Interviewer: The binder covers a largely helical surface of an AfsR/SARP family transcriptional regulator from Actinomycetes, where leucines and aromatic rings lie among charged side chains.

The target is: MCADERRSTTVPDLLPLEDDLLPDWDEEWLAMERESFRQLRLHALERVAAESCDRGRFTDALSAGLCAVRSEPLRESAHRTVIAVHLAEGNFAEALRQYDGYRRLLAHELGLPPSPAIDRMLGPLLDRPADLR

The starting 77-residue minibinder is: SKEVKREFKELLKGKPKSEARRIYRAFHMLDIKVLEEGPDYNEEILERDVEEVKKQFGVDDEAAEKIKKMVKAYYNQ

Predicted starting complex, target first:
């Protein structure tokens, strides 16, 4: 059986370009481009996570999704992406843990509950919290 | 990495504002294209994407080659 030649050293969850490439530059055009590409990158990470998950590439999917969460911890869609990956892989405890971490952060920072969309992803598990242990 | 940040800063050094902006946009768009390729990323796809961003943003051959090398080094580390 041949060794896996896929690049296991790809850095999906530690992308240096999450950080500003020109941190000591203070140009007006750069401020606009930074925000534009930050948004494009967040959307790309969520898409990569979903596509990788659909292909059964759960490590790649999780890495991309967690990168989006790390970049914007209050971004609900990033958390839904990670939860979906955990659910698809059958890691229900990890899915619940991600949800609870987001719920606590959102309550602490904004005084808000998660949206119905994220609650519906976990509905069956939330209806039977203690019996699965 | 710090190496990519340093090389990127040097690539933009001394260039007119409009050219620096075009190079910045080309680099980041190439990064996003490579990210979207995911595990299927390879040299042939990189060459295609480099030509696409070069044309899209109007960067010269020298800048496009340096952008390619930086993104390649970033994803192969």
């Amino acid at each position: 059986m041949c060794a896996d030649e896929r690049r296991s050293t790809t850095v999906p969850d530690l992308l240096p370009l999450e950080d500003d490439l020109l941190p000591d530059w203070d140009e007006e055009w750069l401020a606009m481009e930074r925000e534009s590409f930050r948004q494009l990158r967040l959307h790309a990470l969520e898409r990569v996570a979903a596509e990788s998950c659909d292909r059964g590439r759960f490590t790649d999917a999780l890495s991309a999704g967690l990168c989006a969460v790390r970049s914007e911890p209050l971004r609900e869609s990033a958390h839904r992406t990670v939860i979906a990956v955990h659910l698809a892989e059958g890691n229900f405890a990890e899915a619940l843990r991600q949800y609870d971490g987001y719920r606590r952060l959102l309550a602490h920072e904004l005084g808000l509950p998660p949206s119905p969309a994220i609650d519906r992803m976990l509905g069956p598990l939330l209806d039977r919290p203690a019996d699965l242990r | 990495s710090k190496e990519v940040k340093r090389e990127f800063k040097e690539l933009l050094k001394g260039k007119p504002k409009s050219e620096a902006r075009r190079i910045y946009r080309a680099f980041h768009m190439l990064d996003i294209k490579v990210l979207e390729e995911g595990p299927d990323y390879n040299e042939e796809i990189l060459e295609r994407d480099v030509e696409e961003v070069k044309k899209q943003f109007g960067v010269d051959d020298e800048a496009a080659e340096k952008i390619k090398k930086m993104v390649k080094a970033y994803y192969n580390q």

How do they meet?

Designer: Mainly through the binder's second helix, with help from its first and fourth. All structures and outcomes here are computed, with no experimental confirmation. Each mutant is made from, and compared with, the best design so far, the incumbent.

Interviewer: Is binding lost with R25E?

Designer: No, predicted binding improves, and this mutant becomes the incumbent. In the second helix, R25 forms a salt bridge with target E33 and lies against F37. Glutamate still touches both, but puts like charges together, so these contacts don't explain the gain.

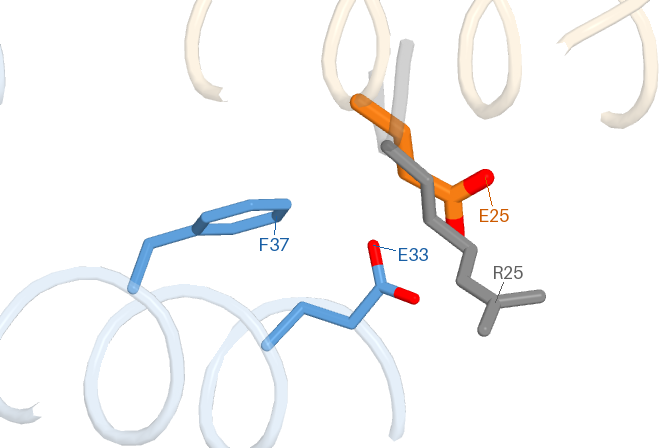
R25E beside target E33 and F37, with the old side chain gray, the new one orange and target residues blue. Throughout, dashed lines are the polar contacts of just the one model drawn; the text counts only contacts that most of the models share.

Interviewer: Is the D49N mutant a stronger binder than the incumbent?

Designer: No, it is predicted to be equivalent and isn't kept. Neither side chain at this third-helix position makes lasting contact with the target.

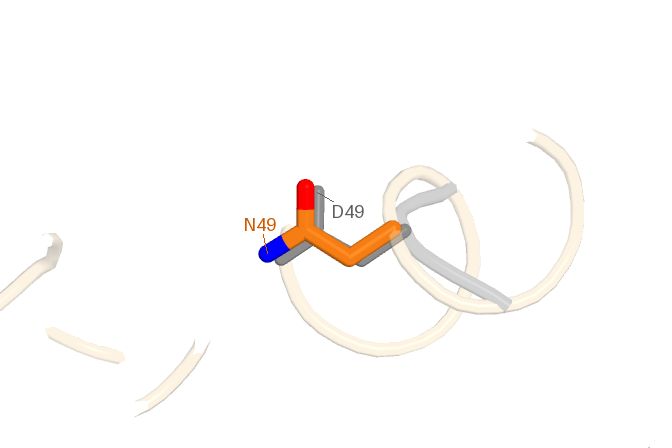
D49N, with no target residue near enough to draw.

Interviewer: Does R21M improve recognition of the target?

Designer: No, modelled recognition is unaffected, so arginine stays. This second-helix residue keeps touching target W29 and trades a salt bridge with E33 for contact with W25. The nonpolar packing may offset the lost charge pair.

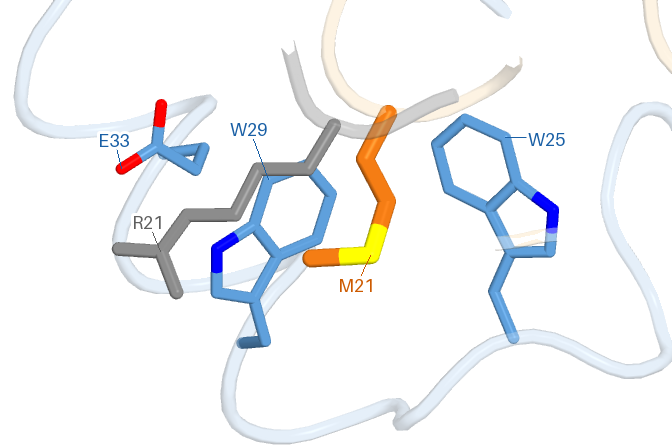
R21M with target W25, W29 and E33.

Interviewer: Do K5A and Y74L together bring about stronger binding?

Designer: Yes, stronger binding is predicted, and both join R25E in the incumbent. In the first helix, K5 touches target L17 and pairs with D20, whereas alanine simply rests against D20. In the fourth, L74 keeps tyrosine's contacts with target L14 and L17, but gives up P12, D13 and the backbone hydrogen bonds. Leucine may suit that nonpolar patch, though neither change can be credited alone.

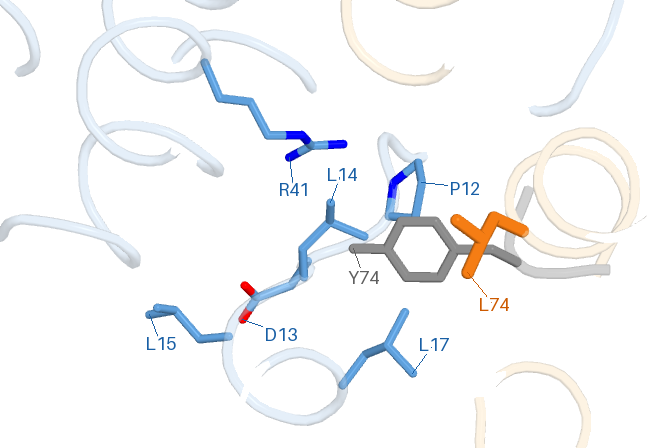
Y74L among target P12, D13, L14, L15, L17 and R41.

Interviewer: Is binding lost with D40N?

Designer: No, predicted binding is preserved, and the incumbent stands. This loop residue loses its salt bridges to target R55 and R57 and only grazes R6, suggesting those bridges add little.

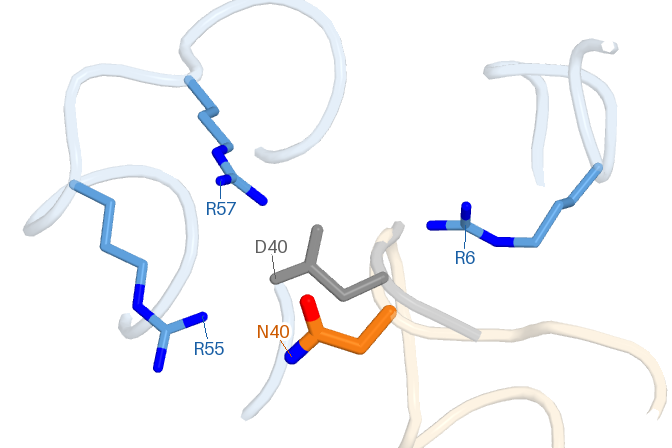
D40N with target R6, R55 and R57.

Interviewer: Is the Y75L mutant a stronger binder?

Designer: No, it is predicted to be far weaker. Y75, in the fourth helix, lies against target P12 and hydrogen-bonds to R41. Leucine holds no steady contact, and the binder shifts position. Tyrosine's long aromatic side chain may help seat it.

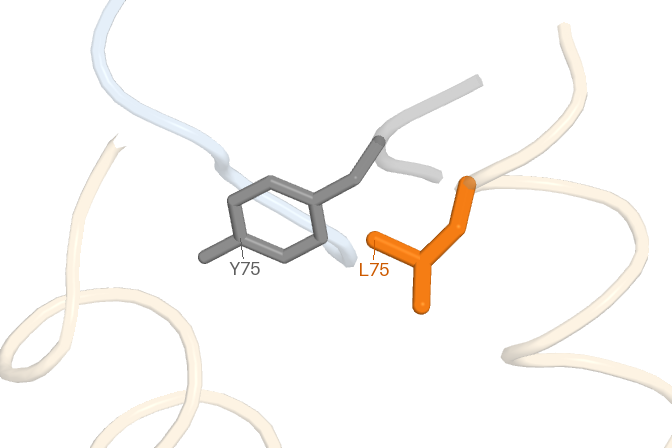
Y75L, with the old binder laid onto the new pose and no target residue near enough to draw.

Interviewer: Does D31S confer improved recognition?

Designer: No, modelled recognition worsens. D31, in the second helix, forms a salt bridge with target R41, while serine touches F37 instead. A short, neutral side chain probably cannot replace that pairing.

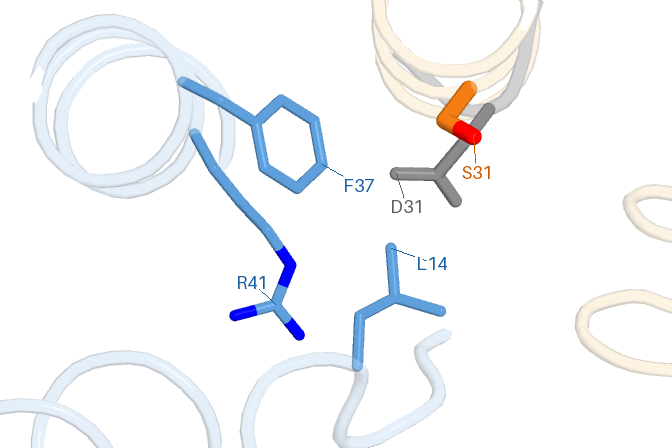
D31S with target L14, F37 and R41.

Interviewer: Does F8L bring about stronger binding?

Designer: No, computed binding weakens. The first-helix ring rests on target L21 and L22, whereas leucine only brushes E18, and the binder moves. The smaller side chain seems unable to cover that leucine pair.

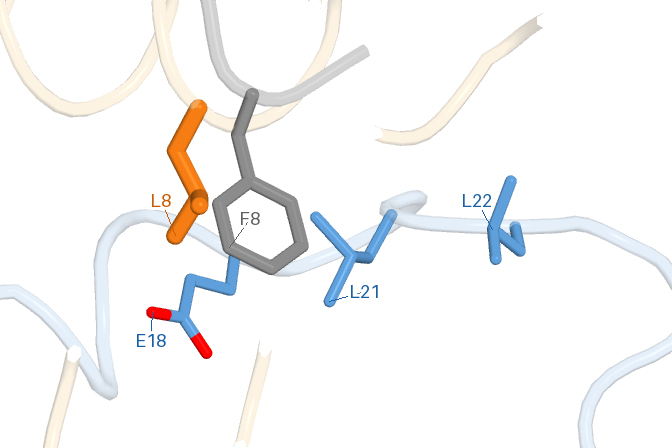
F8L with target E18, L21 and L22.

Interviewer: Is binding lost with R21W plus L35F?

Designer: Yes, predicted binding declines sharply. In the incumbent, R21 meets target W29 and E33, while L35, further along the second helix, nestles among target V11, R41, A44, L45 and V48. The mutant has no reliable predicted placement, so its contacts can't be read. Either bulky replacement could be responsible.

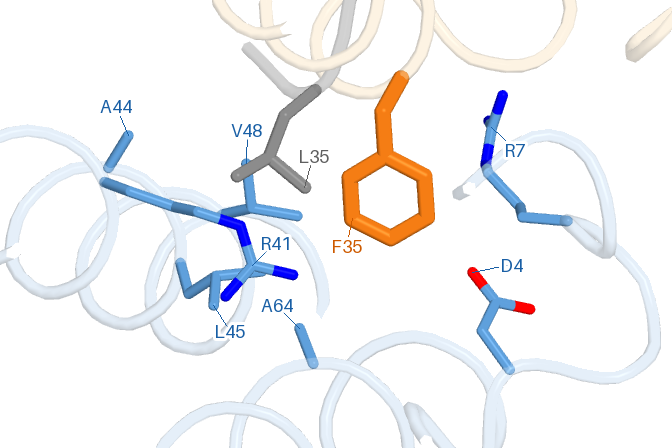
L35F with target residues including R41, A44, L45 and V48.

Interviewer: Is the mutant with D31E and E36L a stronger binder?

Designer: No, it is modelled as equivalent and set aside. E31 keeps the bridge to target R41 and touches L14, although binder Y75 loses its hydrogen bond. Also in the second helix, L36 stays against target A44 but gives up glutamate's bridge to R47. Both changes look tolerable, unless their effects cancel.

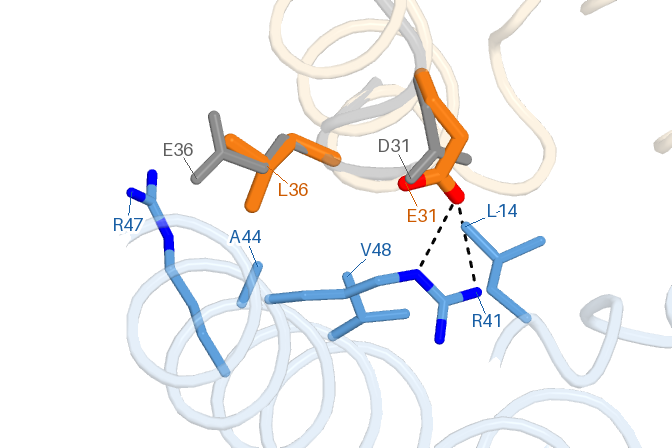
E36L and D31E with target L14, R41, A44, R47 and V48.

Interviewer: Does D31E with V34I improve recognition?

Designer: No, predicted recognition is unchanged, and neither is kept. E31 again pairs with target R41, supporting the idea that charge matters more than length here. Nearby binder position 34 makes no stable contact as valine or isoleucine.

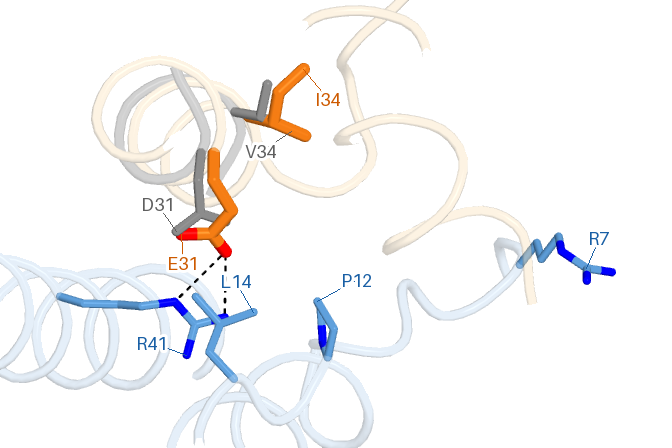
D31E and V34I with target R7, P12, L14 and R41.

Interviewer: Does Y24A strengthen binding over the incumbent?

Designer: No, binding is expected to weaken. This second-helix tyrosine hydrogen-bonds to target E18 and lies against L21, L22, L30 and F37. Alanine scarcely reaches target E33, probably leaving that broad hydrophobic patch poorly covered.

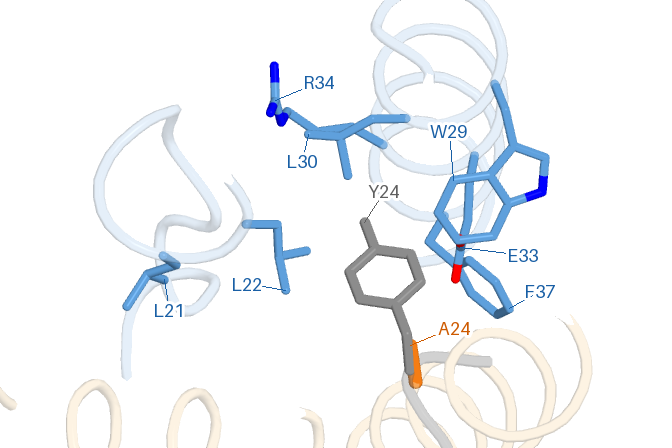
Y24A with target residues including L21, L22, L30, E33 and F37.

Interviewer: Is binding lost with L35F alone?

Designer: Yes, computed binding falls steeply. Phenylalanine retains leucine's contacts with target V11, A44, L45 and V48, but loses R41, and the binder is displaced. The ring is probably too bulky for this niche. It could account for the earlier loss alongside R21W, whose own effect remains unknown.

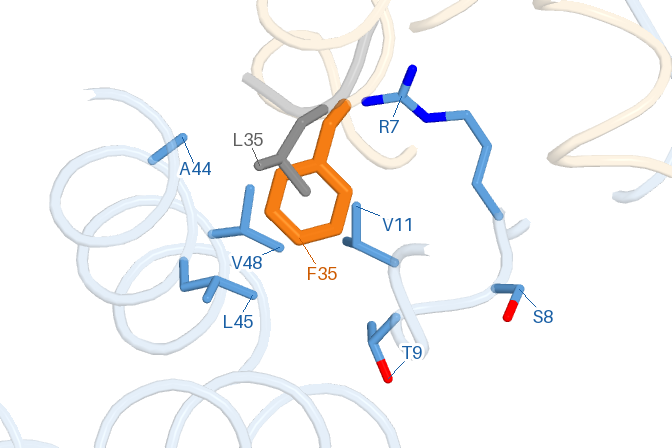
L35F with target residues including V11, A44, L45 and V48.

Interviewer: Do D40E and Y75R make a stronger binder?

Designer: No, a weaker one is predicted. E40 preserves the bridges to target R55 and R57. R75 trades tyrosine's contacts for target L14 and a hydrogen bond to the D13 backbone, and brings positive charge close to R41. Repulsion is a plausible cause, though the changes aren't separated.

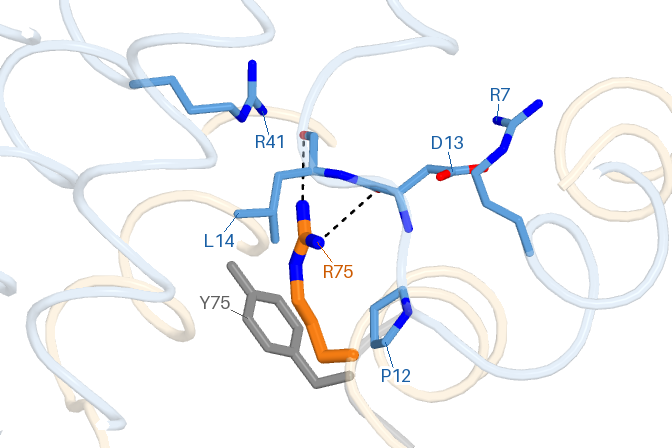
Y75R with target R7, P12, D13, L14 and R41.

Interviewer: Does Y24K with E36L confer better recognition?

Designer: No, modelled recognition is much worse. Lysine holds none of tyrosine's contacts, L36 again touches target A44 without the R47 bridge, and the binder settles differently. Since E36L is tolerated alongside D31E, the likelier cause is replacing a ring with a charge at a hydrophobic patch.

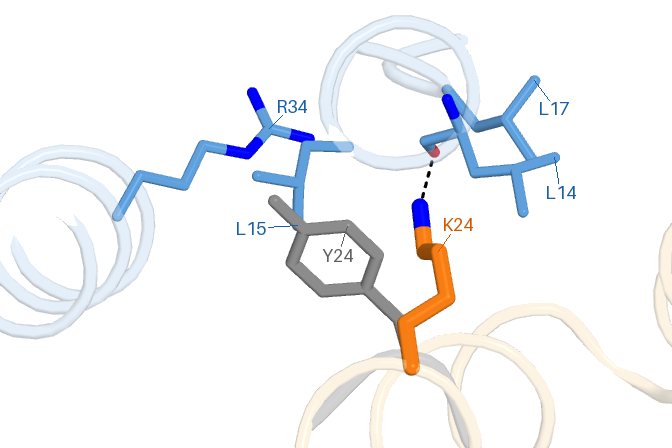
Y24K with target L14, L15, L17 and R34, the old binder laid onto the new pose.

Interviewer: Do E25M and Y75L bring about stronger binding?

Designer: No, predicted binding weakens greatly. Methionine touches target E33 and F37 as glutamate does, without the like charge. L75 again loses hold of target P12 and R41, and the binder shifts. Y75L alone causes a large drop, so this says little about methionine.

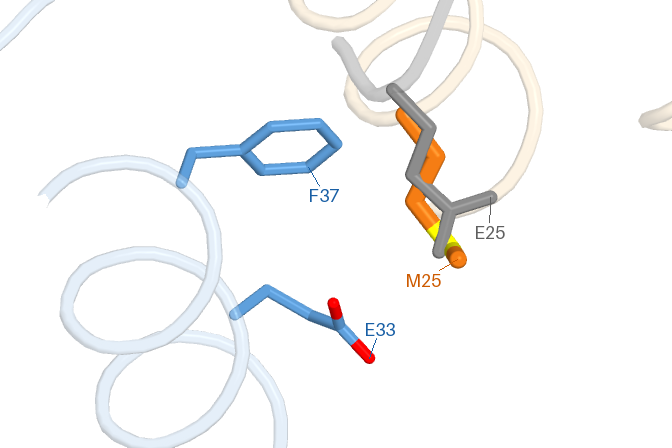
E25M with target E33 and F37.

Interviewer: Which design comes out best?

Designer: The incumbent carrying K5A, R25E and Y74L. It is predicted to bind far better than the start, with a confidently modelled interface.

Its sequence is: SKEVAREFKELLKGKPKSEARRIYEAFHMLDIKVLEEGPDYNEEILERDVEEVKKQFGVDDEAAEKIKKMVKALYNQ

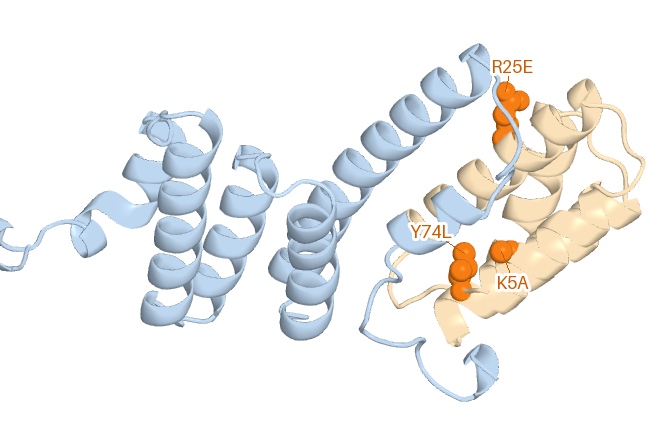
The final complex, with the target pale blue, the binder pale orange and side chains that differ from the start as orange spheres.

Interviewer: What does this target want from a binder?

Designer: The predictions favor aromatic anchors: binder F8 on target L21 and L22, binder Y24 across those leucines, L30 and F37, and binder Y75 beside target P12 and R41. The Y75 ring may matter more than its hydrogen bond, which both D31E mutants lose without a net cost. They also favor an acid at binder position 31, facing target R41, and leucine at 35, against target A44, L45 and V48. Alanine at binder position 5 and leucine at 74 are favored as a pair, and glutamate at 25 for reasons that remain unclear.

The salt bridges from binder positions 21 and 40, and perhaps 36, look individually replaceable. The changes to avoid, by these predictions, are shrinking the aromatic anchors, putting positive charge at 24 or 75, removing the acid at 31, and crowding position 35 with a ring.